Shaping a nanobody against a RelE/ParE family protein

The starting design is a nanobody that rests its three binding loops (CDRs) and part of its framework against a bacterial plasmid stabilization protein of the RelE/ParE family. All that is said here about structure and binding is computed, not measured.

Target: MKQVVFHPLAEKELIDAAIYYEGQEPDLGEKYLAEVGQAVSFIAQYPEAGFIVRGSLRRLTLPKFPYYLLYRVLGNAQIRVLAVAHHKRRPKYWVDRE

Starting nanobody: QVQLVESGGSLVQPGGSLRLSCAASGRTSSIYYMGWFRQAPGKEREFVAAIDWSDGKTNYADSAKGRFTLSRDNTKNTVYLQMNSLKPDDTAVYYCAADDVVDLGDDYDFLPYWGQGTQVTVSS

In silico complex, binder last:
């Protein structure tokens, strides 16, 4: 399995979304984080399974929440998660993330 | 629940072609991801190809690009994997897998639906 590392801004966005969902219903933030965790495990096992957005950038749709996991497969057996992006947000805010 | 049935696995000679089918039944209206994975003896299971059900976009592993083509029949909830220019390295059990959007807040397993697999053997 490849090692998965989050960009610091992607991690912050994940936490902010979890807080938002927990404010909507008890345990909803936990369910959101669990789904992200399952998606992370999936791309660690199958790095190429996410659909190519542009160049080396890939996305994986979260089935129960309106978010994409945006990631890049790096050399040295590493995957970098660049964003956990809401479907309705503009896509350009992560373009400079490495 | 979604049930997946693969078919079309066979013995073929190197350079040959084979078409695999995966038919989905049950609660299929929420399927958003459907794809093929394979496992050769003594190796880890690997991704082969997948289709995004919402827009029909296909995605291929490097090992499949240029030789394999994924297509779908929306009216039958079926995907096909056309495999051309087969090599001995393509020998594996091929699994169909799918995921759907679940309305309920039940426990989530990513990619929870798998078929039983169909054997493809490429040998002289």
């Amino acid at each position: 399995m490849k090692q998965v590392v989050f960009h610091p801004l992607a991690e912050k966005e994940l936490i902010d979304a979890a807080i938002y969902y927990e404010g909507q219903e008890p345990d909803l933030g936990e369910k959101y984080l669990a789904e992200v965790g399952q998606a992370v495990s999936f791309i660690a096992q199958y790095p190429e399974a996410g659909f190519i957005v542009r160049g080396s950038l890939r996305r994986l749709t979260l089935p129960k929440f309106p978010y994409y996991l945006l990631y890049r497969v790096l050399g040295n057996a590493q995957i970098r998660v660049l964003a956990v992006a809401h479907h309705k947000r503009r896509p350009k805010y992560w373009v400079d993330r490495e | 629940q979604v049930q997946l049935v693969e078919s079309g696995g066979s013995l073929v000679q190197p350079g040959g072609s084979l078409r695999l089918s995966c038919a989905a039944s049950g609660r299929t209206s929420s399927i958003y991801y459907m794809g093929w994975f394979r496992q050769a003896p003594g190796k880890e299971r690997e991704f082969v190809a997948a289709i995004d059900w919402s827009d029909g976009k296909t995605n291929y592993a490097d090992s499949a690009k240029g030789r394999f083509t994924l297509s779908r029949d929306n009216t039958k909830n079926t995907v096909y994997l056309q495999m051309n220019s087969l090599k001995p390295d393509d020998t594996a059990v091929y699994y169909c897998a799918a995921d759907d959007v679940v309305d309920l807040g039940d426990d989530y397993d990513f990619l929870p639906y798998w078929g039983q697999g169909t054997q493809v053997t490429v040998s002289s």

Residues are numbered sequentially along each chain, not by an antibody scheme. The binder's CDR1 and CDR2 gather around the target's F51 and the backbone of E48 to G50. Framework residues F37 and F47 lie against the target's Y46, while CDR3 spans the helix bearing Q38 and F42 and the loop bearing P63 and K64. Each step makes substitutions in the template, the best design so far, and is judged against it.

The binder's Y33, in CDR1, lies against the target's F51 and hydrogen-bonds to the backbone of A49. If Y to L at position 33 were the only change, would binding remain the same? No, it is predicted to fall sharply, and no reliable pose emerges. Leucine is hydrophobic, but the loss of the ring and hydroxyl probably outweighs that.

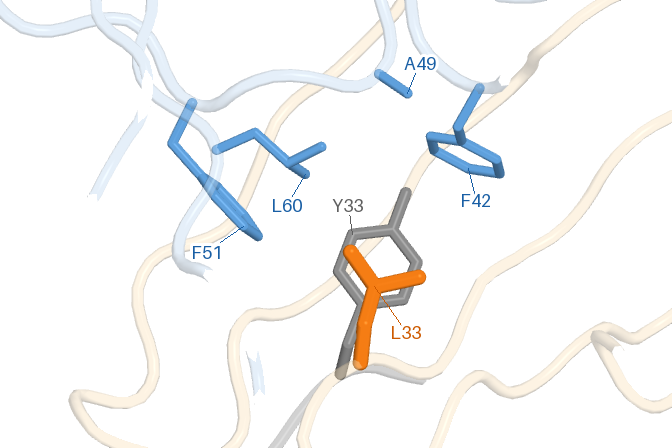
Y to L at position 33 near the target's F42, A49, F51 and L60, with the old side chain gray, the new one orange and target residues blue. Each close-up shows one of several predicted models, with close polar atoms joined by dashes; the discussion ignores those that don't recur across predictions.

In CDR2, A50 grazes the target's F51, while N59 touches it and hydrogen-bonds to the backbone of E48, A49 and G50. Would A to G at position 50 with N to W at position 59 hurt binding? Yes, it is predicted to hurt badly, leaving the placement uncertain. Bulky tryptophan is unlikely to reproduce the amide's bonds, though glycine may share the blame.

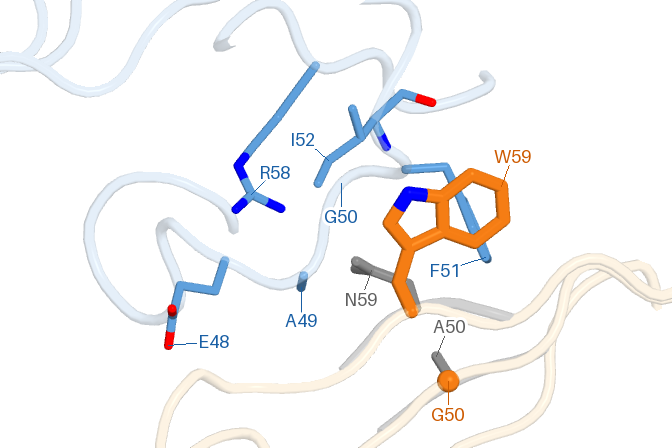
A to G at position 50 and N to W at position 59, with the target's E48 to I52 and R58.

The binder's Y33 meets the target's A49 and F51, and L111 in CDR3 rests on F42. What does Y to E at position 33 with L to V at position 111 do to the interaction? It loosens the modelled interaction greatly, and no dependable complex forms. A charge beside nonpolar residues and a shorter side chain at F42 could both cost packing.

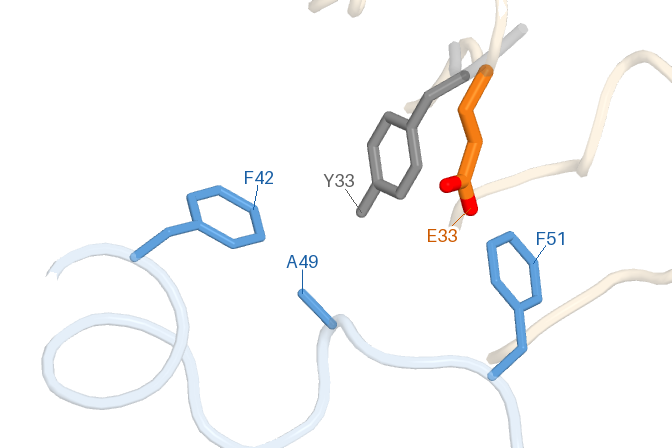
Y to E at position 33, with the target's F42, A49 and F51.

The binder's F110 nestles among the target's Q38, A39, F42, L60 and P63, with L111 alongside on F42. True or false: F to Y at position 110 with L to P at position 111 would outperform the template. False, it is predicted to underperform. Both keep their partners, and Y110 adds a hydrogen bond to the target's T61 backbone. Burying a hydroxyl or constraining the loop with proline may cost more than that bond returns.

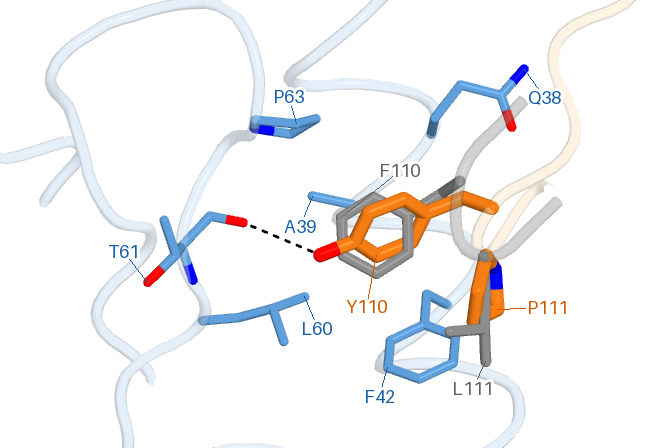
F to Y at position 110 and L to P at position 111, with the target's Q38, A39, F42, L60, T61 and P63.

Y to M at position 33 replaces the ring that meets the target's A49 and F51. Is this a stronger binder, a weaker one, or no change? A much weaker one, by prediction, with no trustworthy pose. Like leucine, methionine suggests that hydrophobicity alone is not enough here.

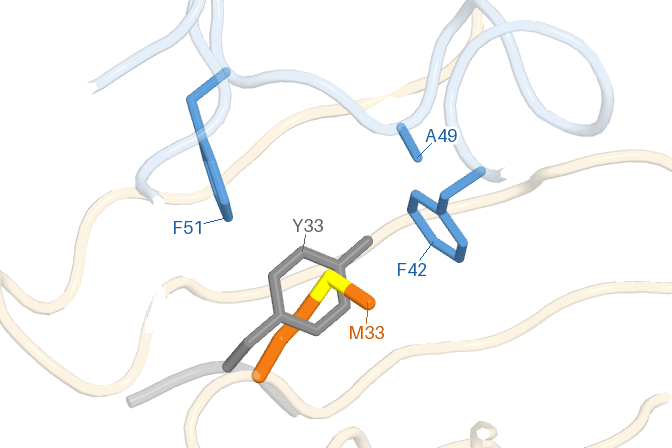
Y to M at position 33, with the target's F42, A49 and F51.

In CDR3, V102 leans on the target's K64 and D103 has no lasting partner. With V to T at position 102 and D to Y at position 103, does the nanobody bind less well? No, it is predicted to bind far better. T102 only brushes K64, but the backbone of Y103 now hydrogen-bonds to it, so the pair may reshape the loop favorably. Both substitutions enter the template.

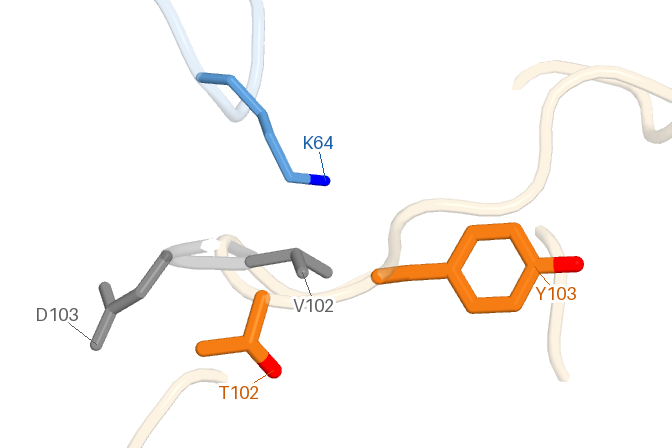
V to T at position 102 and D to Y at position 103, with the target's K64.

The binder's I51 skims the target's F51, and G105 skims Q38. Would binding stay the same after I to M at position 51 and G to H at position 105? No, it is expected to drop steeply. M51 remains marginal and H105 grazes K64. Binder Y32 gains a hydrogen bond to the target's T61, and Y108 and F110 gain bonds to Q38, but Y103 loses its bond to K64. Perhaps the loop needs glycine's flexibility, although neither substitution is isolated.

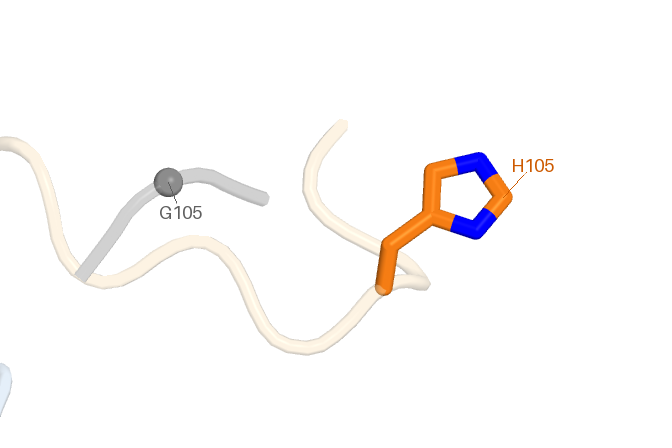
G to H at position 105, with no target residue near enough to draw.

Y103 bonds to the target's K64 through its own backbone. Would Y to M at position 103 hurt? Yes, it is predicted to. M103 makes only glancing contact with K64. Methionine has the same backbone atoms, so the tyrosine side chain probably helps position them.

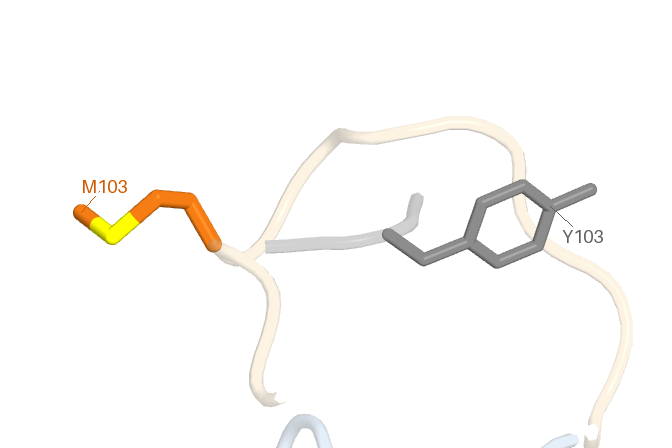
Y to M at position 103, with no target residue near enough to draw.

The binder's N59 holds the target's backbone from E48 to G50, and Y103 holds K64. What follows from N to D at position 59 with Y to F at position 103? The predicted interaction loosens greatly, with no settled pose. Aspartate cannot donate hydrogen bonds as asparagine does and brings negative charge near the target's E48, but the missing hydroxyl at 103 may also matter.

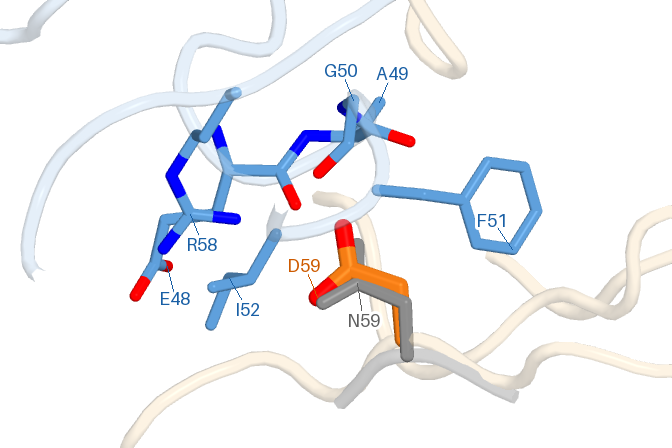
N to D at position 59, with the target's E48 to I52 and R58.

True or false: Y to R at position 33, replacing the tyrosine against the target's A49 and F51, would beat the template. False, it is predicted to fall far short, and its placement is unresolved. Arginine can donate hydrogen bonds, but its charge probably suits this nonpolar patch poorly.

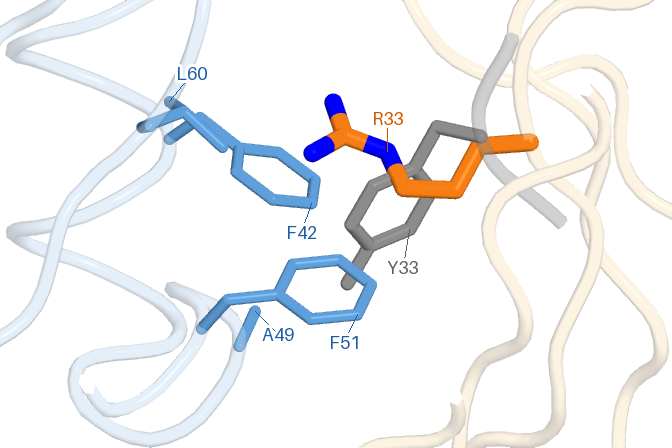
Y to R at position 33, with the target's F42, A49, F51 and L60.

The template's F110 contacts the target's A39, F42, L60 and P63. Does F to V at position 110 count as stronger, weaker or unchanged? Much weaker, in the prediction. V110 packs only against Q38, and the bond from binder Y103 to K64 disappears. Valine seems too small to fill the hydrophobic hollow and anchor CDR3.

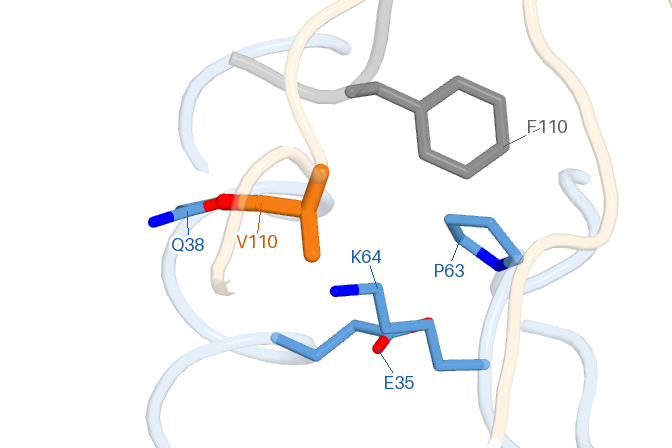
F to V at position 110, with the target's E35, Q38, P63 and K64.

Binder Y33 sits against the target's A49 and F51, while L104 just reaches K64. Does a variant with Y to K at position 33 and L to P at position 104 bind less well? Yes, far less well by prediction, with no credible pose. The loss of tyrosine could suffice, so proline's effect stays unknown.

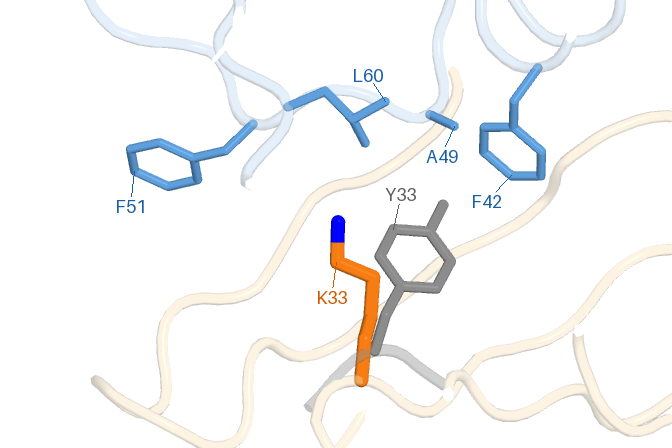
Y to K at position 33, with the target's F42, A49, F51 and L60.

The binder's Y103 bonds to the target's K64, and D109 makes no consistent contact. Would Y to F at position 103 with D to E at position 109 leave binding unchanged? No, computed binding decreases greatly. F103 loses the bond. The backbones of E109 and Y108 bond to the target's Q38, Y108 meets P63, and N59 bonds to the target's R58. These gains apparently cannot offset a disturbed hold on K64.

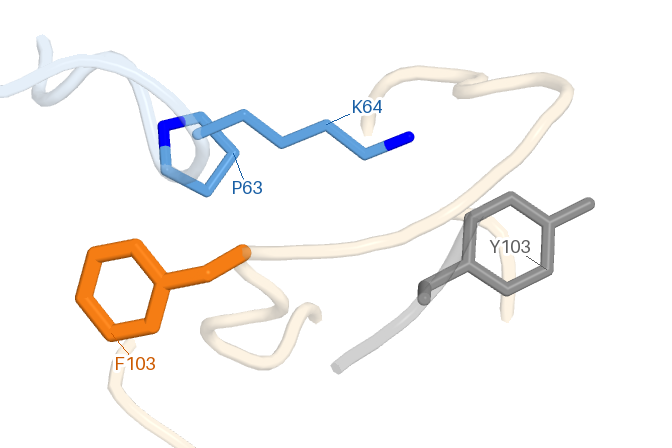
Y to F at position 103, with the target's P63 and K64.

Binder Y32 rests on the target's P63, while D109 has no regular partner. Would Y to W at position 32 with D to E at position 109 hurt? Yes, it is predicted to hurt considerably. W32 covers the target's T61 and P63, and E109 grazes Q38, but Y103 again lets go of K64. Either larger side chain might displace CDR3.

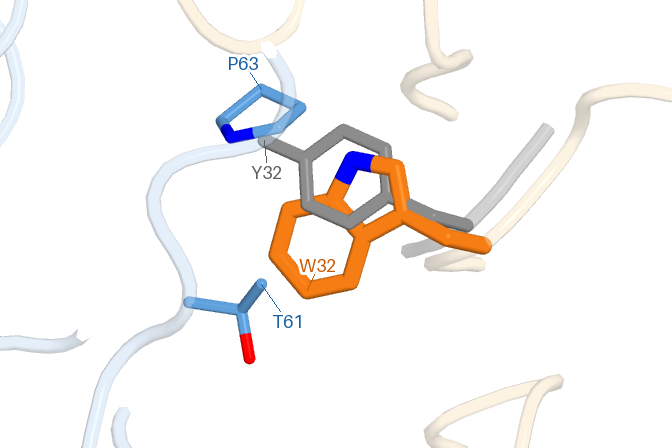
Y to W at position 32, with the target's T61 and P63.

The binder's Y108 now only skirts the target's Q38, and D109 remains unengaged. What does Y to R at position 108 with D to G at position 109 do? It tightens the predicted interaction. R108 finds no steady partner and G109 hardly reaches Q38, so contacts do not explain the gain; loop flexibility or charge might. Both substitutions join the template.

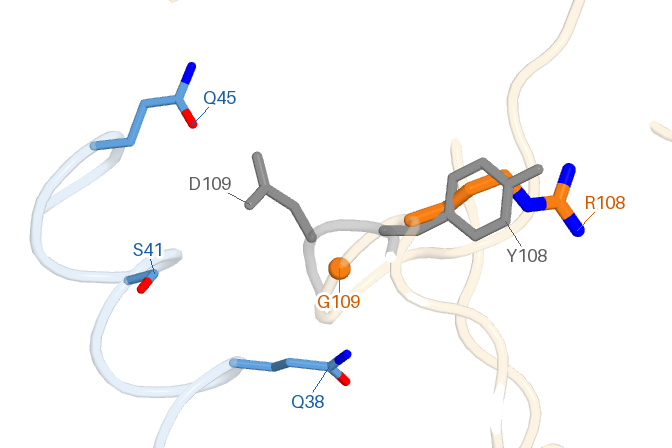
Y to R at position 108 and D to G at position 109, with the target's Q38, S41 and Q45.

Binder K57 lies on the target's F51 and bonds to the I52 backbone, while T58 brushes F51. True or false: K to I at position 57 with T to I at position 58 would outperform the template. False, the two roughly tie in the prediction, and the template stays. Both isoleucines merely graze F51. Binder D55 gains a salt bridge to the target's R59, while N59 loses its bond to A49, so gains and losses may cancel.

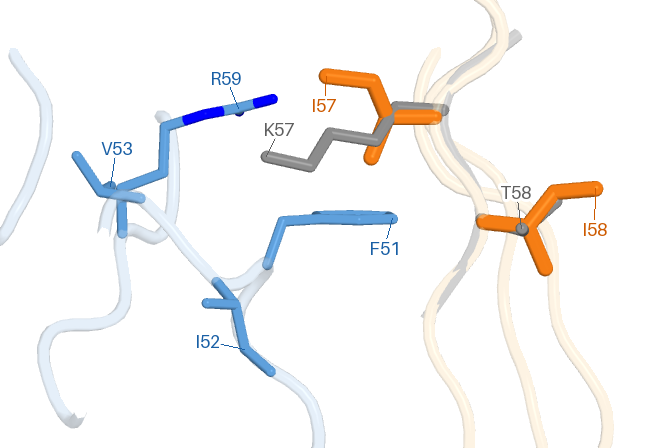
K to I at position 57 and T to I at position 58, with the target's F51, I52, V53 and R59.

The template's Y33 touches the target's F42, A49, F51 and L60 and still bonds to A49, while D107 skims Q38. Is Y to D at position 33 with D to E at position 107 stronger, weaker or no different? Far weaker by prediction, with no convincing pose. A short acid probably cannot replace a ring in such nonpolar surroundings, and the part played by E107 is unclear.

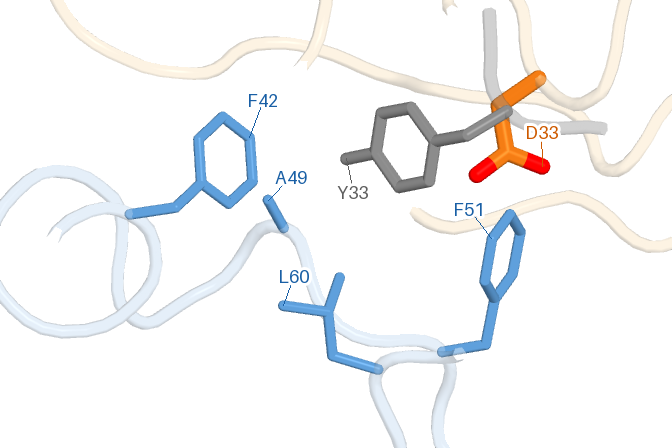
Y to D at position 33, with the target's F42, A49, F51 and L60.

Binder T58 brushes the target's F51, and L104 now packs against K64. Does T to W at position 58 with L to Q at position 104 bind less well? Yes, it is expected to. W58 remains peripheral and Q104 hardly meets K64. Binder F110 picks up the target's Q38, but Y33 loses F42 and L60. Polar glutamine may suit the lysine's hydrocarbon stem less than leucine does, though tryptophan could contribute.

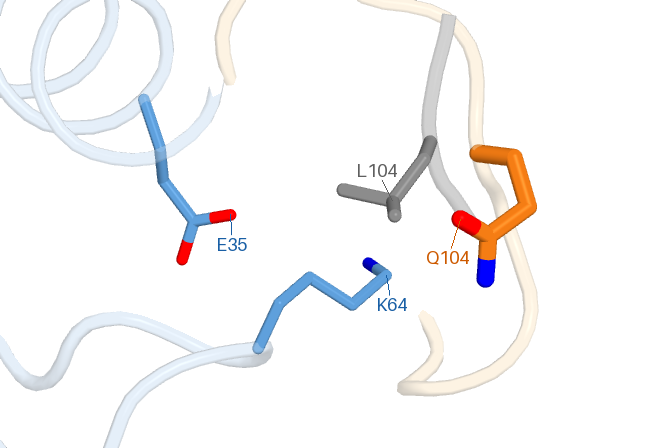
L to Q at position 104, with the target's E35 and K64.

The binder's A50 only just reaches the target's F51. If A to L at position 50 were the sole difference, would binding remain the same? No, it is predicted to increase. L50 packs against F51, probably filling space that alanine leaves empty. Binder Y33 gives up F42 and moves its hydrogen bond from the A49 backbone to that of T61, Y32 settles on T61 and P63, and D52 loses its salt bridge to the target's R59. The substitution is kept.

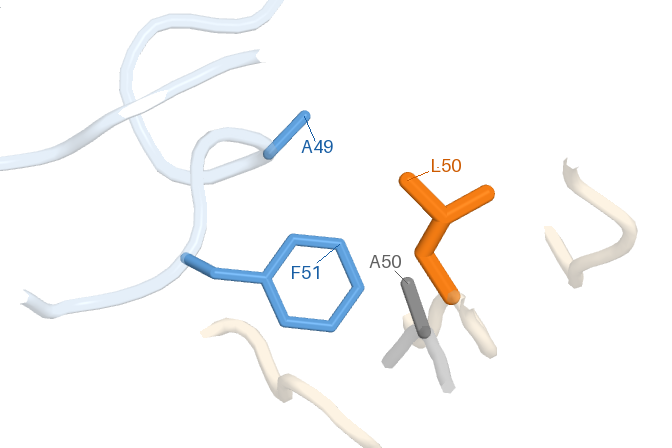
A to L at position 50, with the target's A49 and F51.

The best design overall carries L50, T102, Y103, R108 and G109. It is predicted to bind far better than the start, with a confidently modelled interface.

Final nanobody: QVQLVESGGSLVQPGGSLRLSCAASGRTSSIYYMGWFRQAPGKEREFVALIDWSDGKTNYADSAKGRFTLSRDNTKNTVYLQMNSLKPDDTAVYYCAADDVTYLGDDRGFLPYWGQGTQVTVSS

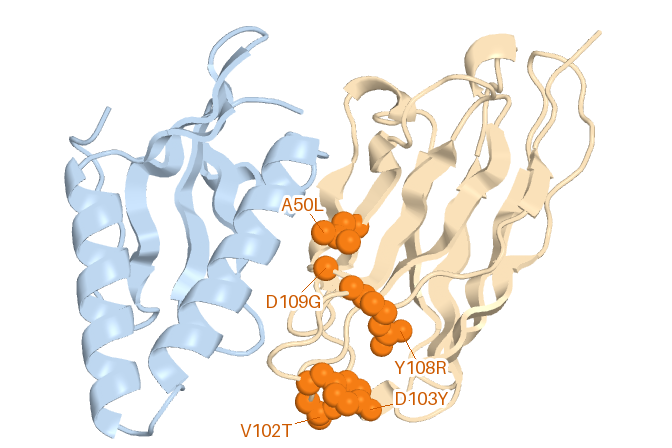
The final complex, with the target pale blue, the binder pale orange and side chains that differ from the start as orange spheres.

The predictions favor a binder that covers this target's nonpolar surface and hydrogen-bonds to its exposed backbone. They call for tyrosine at binder position 33, between the target's F51, L60 and P63; leucine at 50 against F51; and a large hydrophobic ring such as phenylalanine at 110, among A39, F42, L60 and P63. Tyrosine at 103 appears to set up the backbone bond to the target's K64. Asparagine at 59 and leucine at 104 look worth keeping, though they change only in paired substitutions. Framework F37 and F47 cover the target's Y46 but go untested.

The same predictions argue against aliphatic or charged residues at 33, shrinking 110, and trading the hold on K64 for hydrogen bonds elsewhere. Positions 57 and 58 tolerate isoleucine, and arginine at 108 with glycine at 109 is favored despite little direct contact.